How does a nanobody grip a surface where acidic side chains lie among aromatic rings and exposed backbone? This site on the CcgAII protein of Enterobacterales, built from helices and loops, asks a binder to cover nonpolar patches without stranding the polar groups beside them.

Target sequence: MCEYHDYEIINKYRNIFSELSKTEQSRCGCVYEMYQRNLSTAIDGYLSELTQEDKRKVIQLARAEFDYISPEEITEAIRQNQEDGYCSHGLDPNCCPLGCGDI

Starting nanobody: QVQLVESGGGLVQAGGSLRLSCAASRSISDYNVMGWYRQAPGKQRELVADIGRRGFAFYADSVKGRFTIARDNAKNTAYLQMNSLKPEDTAVYYCNARRLYLRAGDLWGQGTQVTVSS

Computed backbone of the complex, before any changes:
């Protein structure tokens, strides 16, 4: 009973997130971390209307198959990057294609 | 503990091809991204290409259409196919593995020299 519903919801969102992934890949031309954050933000838009039970299952899918990171985790990653001397994109500032090390 | 070992570098004439490999000594399943960087003499090290676990890849503009990154997760290995090589591609090429969450502890190889003669 619950397994049939779970199967349907997971397949639905796998298909949705697969299409989002293709879209965000075409938009981001330079670094995987920017793609990951953009995709995660797009995924968040679909999570807001789910029940808590379905949201938990869909988040598990997103983390396992789409490298999803939550808004809170993105904020913490940026803070940690600053402490460790990396740019906000998680790269050495001198290696970042967005020019984070330029003065 | 985990080591990345690059291979496949060398000397090649302009227009030629090389295939670089980067093999991890142990499982790197916790490392979401594998990538290639390069550093030419007198230049800063730059990202060339990276690839996630699903196989989505991103390329620097200077190599798009000429280079292809691929990943074999079962073998903990990434590949960089370099076609239509130019003298400007001459550099030491470094393999990298990194986590997308908590950026501490990137893995780096020692590098492999690629030299493209005109």
């Amino acid at each position: 009973m619950c397994e049939y519903h779970d199967y349907e919801i997971i397949n639905k969102y796998r298909n949705i997130f697969s299409e989002l992934s293709k879209t965000e890949q075409s938009r981001c031309g330079c670094v995987y971390e920017m793609y990951q954050r953009n995709l995660s933000t797009a995924i968040d838009g679909y999570l807001s209307e789910l029940t808590q039970e379905d949201k938990r299952k869909v988040i598990q899918l997103a983390r396992a198959e789409f490298d999803y990171i939550s808004p809170e985790e993105i904020t913490e990653a940026i803070r940690q990057n600053q402490e460790d001397g990396y740019c906000s994109h998680g790269l050495d500032p001198n290696c970042c294609p967005l020019g984070c090390g330029d003065i | 503990q985990v080591q990345l070992v690059e291979s496949g570098g060398g000397l090649v004439q302009a227009g030629g091809s090389l295939r670089l490999s980067c093999a991890a000594s142990r499982s790197i399943s916790d490392y979401n991204v594998m990538g290639w960087y390069r550093q030419a003499p007198g230049k800063q090290r730059e990202l060339v290409a990276d690839i996630g676990r699903r196989g989505f890849a991103f390329y620097a503009d200077s190599v798009k259409g000429r280079f292809t990154i691929a990943r074999d997760n079962a073998k903990n290995t990434a590949y960089l196919q370099m076609n239509s090589l130019k003298p400007e591609d001459t550099a030491v090429y470094y393999c990298n593995a990194r986590r997308l969450y908590l950026r501490a502890g990137d893995l780096w190889g020692q590098g492999t020299q690629v030299t493209v003669s005109s």

Every structure and binding outcome here comes from computation, not experiment. Residues are numbered sequentially along each chain, not by an antibody scheme. Mutations are always in the binder, and each variant is made from the incumbent, the best design so far.

Q: Is F58A/Y59A/L100D predicted to improve binding, or is it a liability?

A: It is a large predicted liability. In CDR2, F58 lies against target Q25, C28, V31, Y32 and Y35, while Y59 only grazes the surface. In CDR3, L100 meets target Y32, E33, Q36 and D67. The variant has no reliable pose. Lost packing and a new carboxylate near target acids are both plausible causes.

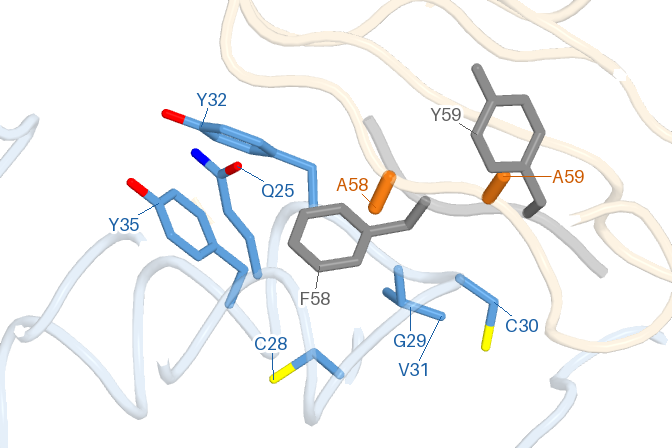
F58A and Y59A near target Q25, V31, Y32 and Y35, with old side chains gray, new ones orange and target residues blue. Throughout, dashed lines are the polar contacts of just the one model drawn; only those that persist from model to model count as bonds in the text.

Q: Is the G52M version expected to be a better binder than the incumbent?

A: No, it is predicted to be poorer. G52 in CDR2 just brushes target Y32, and with methionine the binder cannot be placed confidently. There may be little room for a side chain.

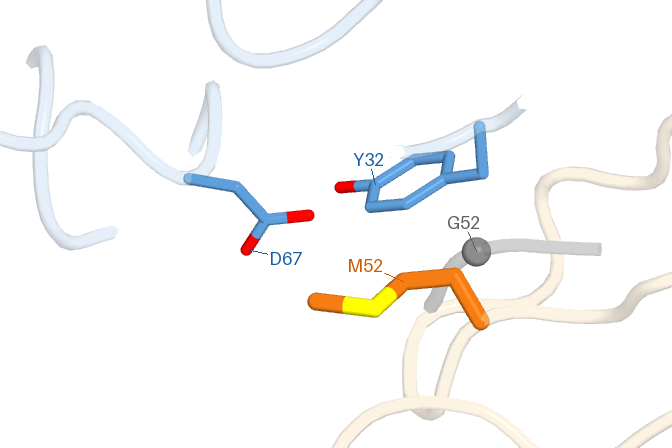
G52M beside target Y32 and D67.

Q: Does G52F/R54G give better predicted affinity than the incumbent has?

A: No, far poorer. The variant adds a ring beside target Y32 and removes the CDR2 arginine that rests on target E65 and F66. No dependable pose emerges. Crowding at position 52 would fit, but R54G may contribute.

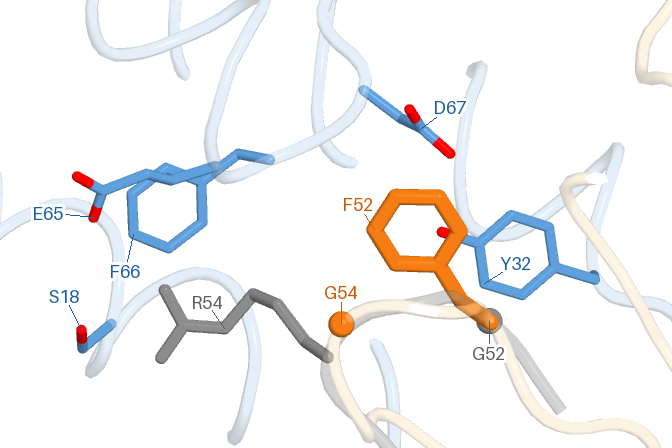
G52F and R54G with target Y32, E65, F66 and D67.

Q: What is the expected affinity change for R54F/F56L/Y59I?

A: None to speak of, so the starting design stays. Within CDR2, F54 keeps contact with target E65 and trades target F66 for D67. L56 retains target Q25 and Y35, exchanging S21 for Y32, and position 59 remains peripheral. Similar packing may explain the tie.

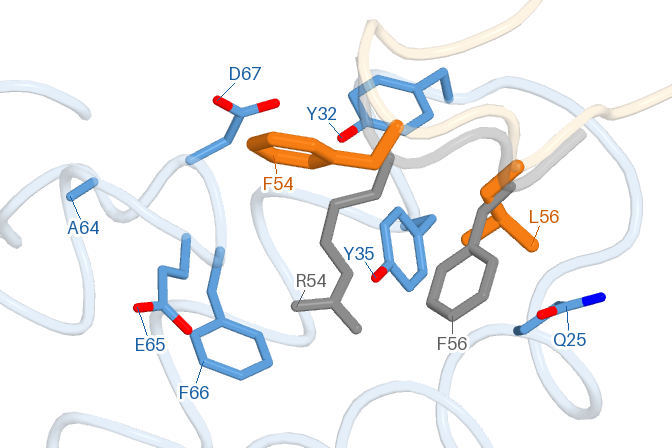
R54F and F56L with target Q25, Y32, Y35, E65 and D67.

Q: Does D50W improve modelled binding, or is it a liability?

A: It is a liability. D50 in CDR2 lies against target Y32 and hydrogen-bonds to its backbone, despite the like charge of target E33 nearby. Tryptophan yields no trustworthy pose, suggesting that added bulk or the lost bond outweighs any relief from repulsion.

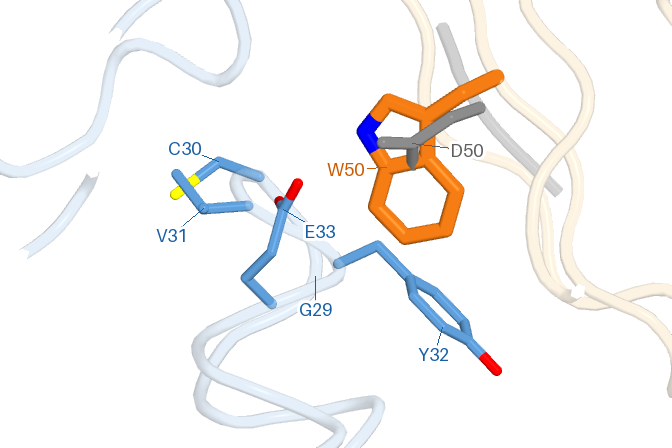
D50W beside target V31, Y32 and E33.

Q: Is the F58L/R103G version predicted to bind better than the incumbent?

A: Yes, and it becomes the incumbent. L58 keeps target Q25, Y32 and Y35, and meets C30 in place of C28 and V31. In CDR3, R103G gives up a salt bridge to target E33 and a hydrogen bond to the target G90 backbone. Elsewhere, binder L47 gains target C30 and binder R54 bonds to the target A64 backbone, while binder N32 and R53 release target D67. The interface may settle more comfortably, but neither mutation can be credited alone.

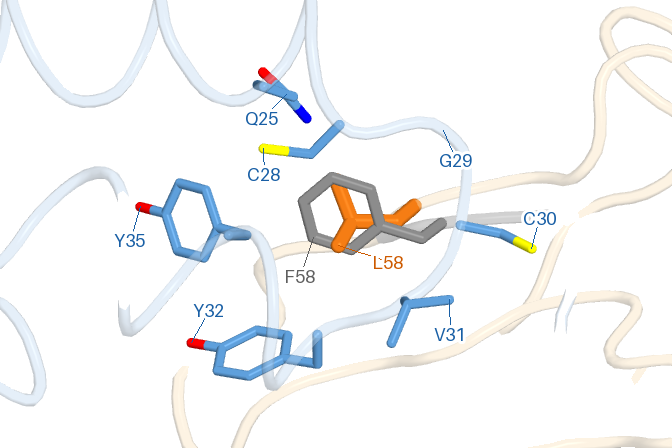
F58L among target Q25, C30, Y32 and Y35.

Q: Does F56I give this binder better computed affinity than the incumbent has?

A: Yes, better computed affinity, and the mutation is carried forward. Isoleucine touches target Q25, Y32 and Y35, just as phenylalanine does in the preceding design. The contacts do not explain the gain, though a compact, branched side chain may fit the tyrosines more easily.

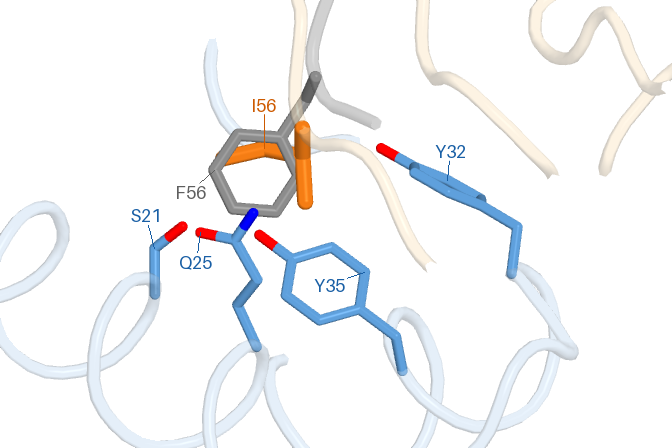
F56I with target S21, Q25, Y32 and Y35.

Q: What affinity change is expected for R54A/Y101L/L102G?

A: An increase, and all three mutations are kept. A54 still touches target E65, and its backbone now hydrogen-bonds to target D67. In CDR3, position 101 leaves target Y68 and I69 for E76 and A77, and G102 forms a backbone hydrogen bond to target Q80, which leucine only skims. Binder N32 also gains a bond to target Q36, and the binder R53 backbone to target D67, while binder L100 shifts to target I69. Together, the smaller side chains may let the main chain approach polar partners.

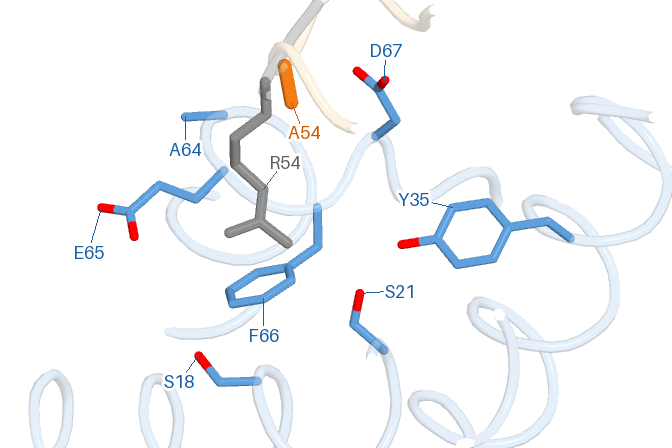
R54A near target A64, E65, F66 and D67.

Q: Is D106G a predicted improvement in binding or a liability?

A: A severe predicted liability. D106 in CDR3 rests against target Y86 and bonds to it through the backbone, whereas glycine makes no lasting contact. The bonds from binder N32 and R53 also vanish. Extra flexibility may unsettle the loop.

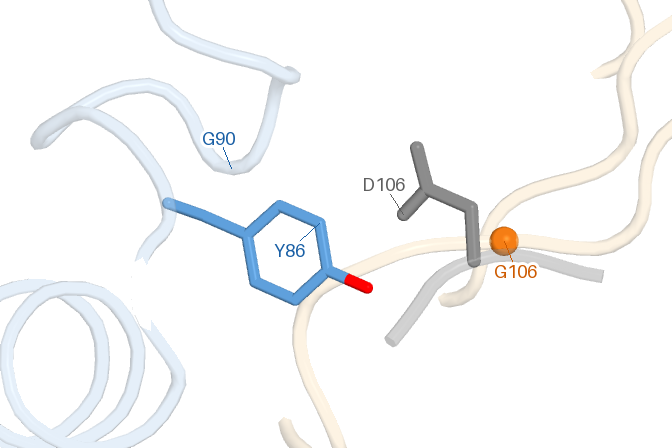
D106G with target Y86 and G90.

Q: Should we expect N32Y/R53A/L100S to be a better binder than the incumbent?

A: No, a much poorer one is predicted. In CDR1, N32Y loses the hydrogen bond to target Q36. A53 loses the backbone bond to target D67, and S100 no longer lies against target I69. The bond from binder G102 goes too. Any of these losses could matter.

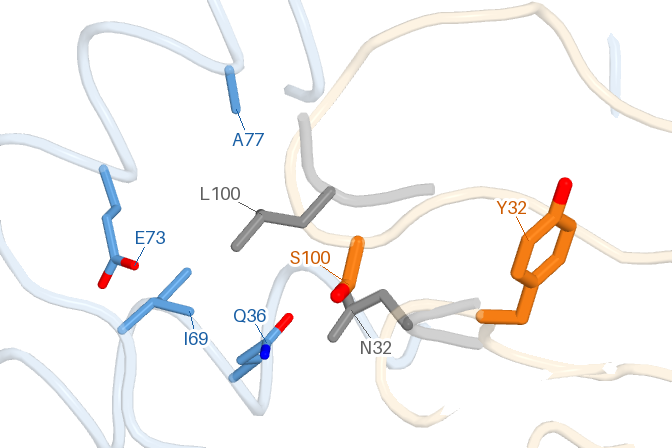
N32Y and L100S near target Q36, I69, E73 and A77.

Q: Does M34V give better modelled affinity than the incumbent has?

A: No, about equal, and it is not kept. Neither side chain at this CDR1 position steadily touches the target, which probably explains the indifference. Binder Y37 gains contact with target C95 without evident benefit.

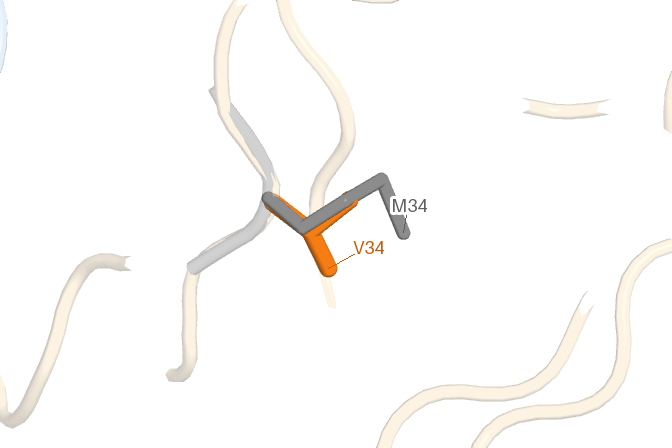
M34V, with no target residue close enough to be drawn.

Q: What is the expected affinity change for R53N/G105F?

A: Essentially none, so the incumbent stays. N53 preserves the backbone hydrogen bond to target D67, which apparently does not require arginine. In CDR3, F105 replaces glycine's backbone bond to target Y86 with packing against that residue, perhaps an even trade.

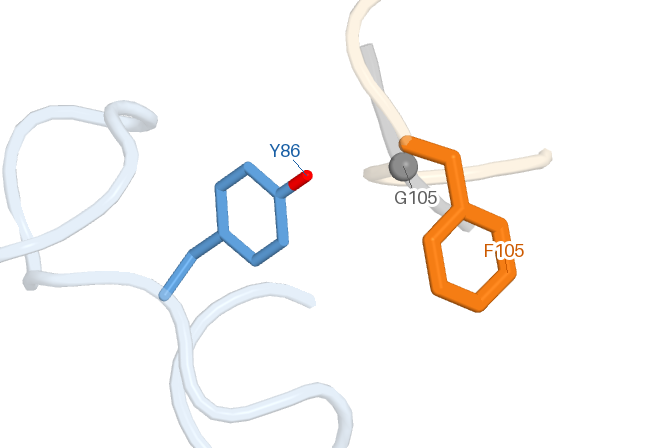
G105F beside target Y86.

Q: Does A54G/I56V help predicted binding, or hurt it?

A: It hurts. V56 keeps isoleucine's partners, target Q25, Y32 and Y35, but G54 loses both target E65 and D67, and the neighboring R53 backbone lets go of target D67 too. Glycine may loosen CDR2, although thinner packing by valine could share the blame.

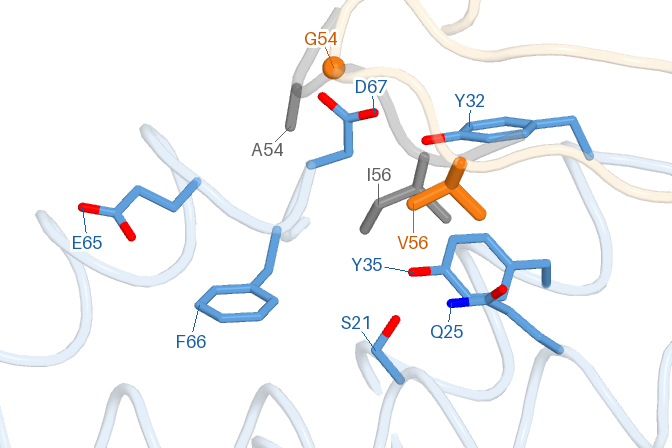
A54G and I56V with target Q25, Y32, Y35, E65 and D67.

Q: Is the D50W/A54Y version computed to be a better binder than the incumbent?

A: No, a far poorer one. Large rings replace D50, which bonds to the target Y32 backbone, and A54, which sits against target E65 and D67. No convincing pose results. This agrees with D50W alone and leaves the effect of A54Y unresolved.

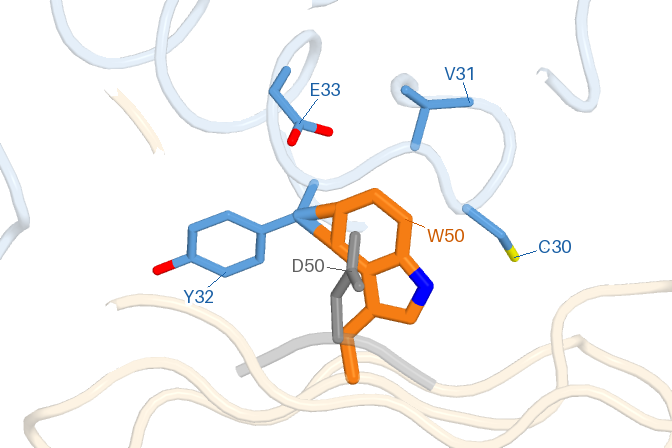
D50W near target C30, V31, Y32 and E33.

Q: Does G52H give better predicted affinity than the incumbent has?

A: No, far poorer. Where glycine makes only glancing contact, histidine presses against target Y32 and hydrogen-bonds to target D67. Yet binder N32 and R53 lose their hydrogen bonds, and binder A54 leaves target E65. As with methionine and phenylalanine, bulk here seems to disturb the surrounding fit.

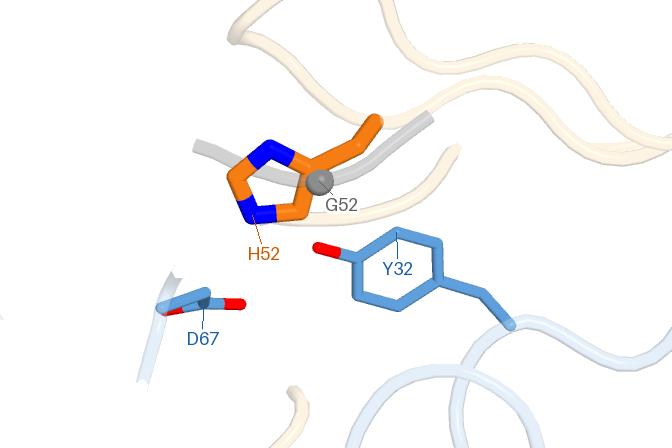
G52H with target Y32 and D67.

Q: What change in affinity is expected for V33L/Y59K?

A: A large decrease. In CDR1, L33 touches target Y32 as valine does, and K59 stays at the fringe near target G29 and C30, so local contacts explain little. Binder L47 loses target V31, and binder N32 and R53 lose their hydrogen bonds, suggesting a shift that either mutation could cause.

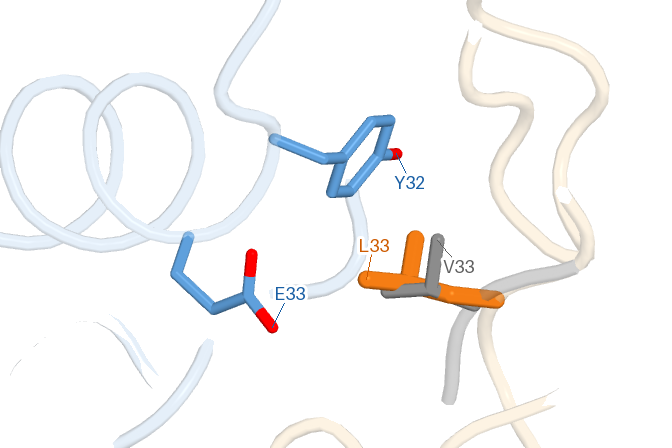
V33L beside target Y32 and E33.

The best design overall carries R54A/F56I/F58L/Y101L/L102G/R103G. It is predicted to bind far better than the starting nanobody, and its interface is modelled with confidence.

Final sequence: QVQLVESGGGLVQAGGSLRLSCAASRSISDYNVMGWYRQAPGKQRELVADIGRAGIALYADSVKGRFTIARDNAKNTAYLQMNSLKPEDTAVYYCNARRLLGGAGDLWGQGTQVTVSS

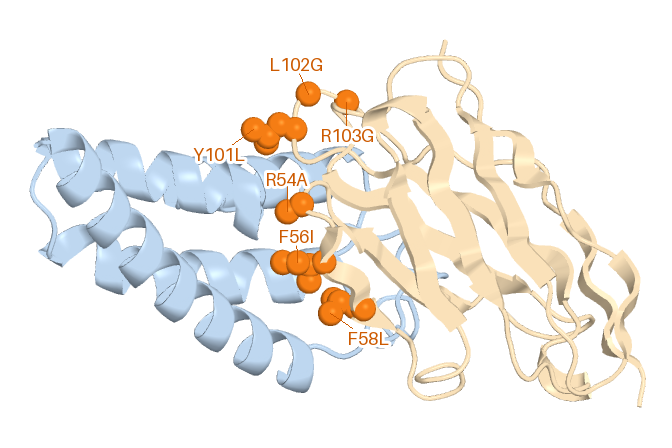
The whole final complex, with the target pale blue, the binder pale orange and side chains that differ from the start as orange spheres.

The predictions favor a binder that covers target Q25, Y32 and Y35 with medium-sized aliphatic side chains, I56 and L58. Around them, binder V33 touches target Y32, framework L47 covers target C30 and V31, D50 bonds to the target Y32 backbone, and R98 forms a salt bridge with target E33. In CDR3, L100 meets target I69, and L101 meets target E76 and A77.

Much of the favored polar contact comes from the binder's main chain: R53 and a small A54 reach target D67, G102 reaches target Q80, and G105 and D106 reach target Y86. Binder N32 adds a hydrogen bond to target Q36.

The predictions disfavor bulk at binder position 52, tryptophan at 50 and glycine at 106. Less certainly, since these come only in combinations, they discourage glycine at 54, alanine at 58, tyrosine at 32, leucine at 33 and small polar residues at 100. A new contact appears to be worth little if it displaces the hydrogen bonds around it.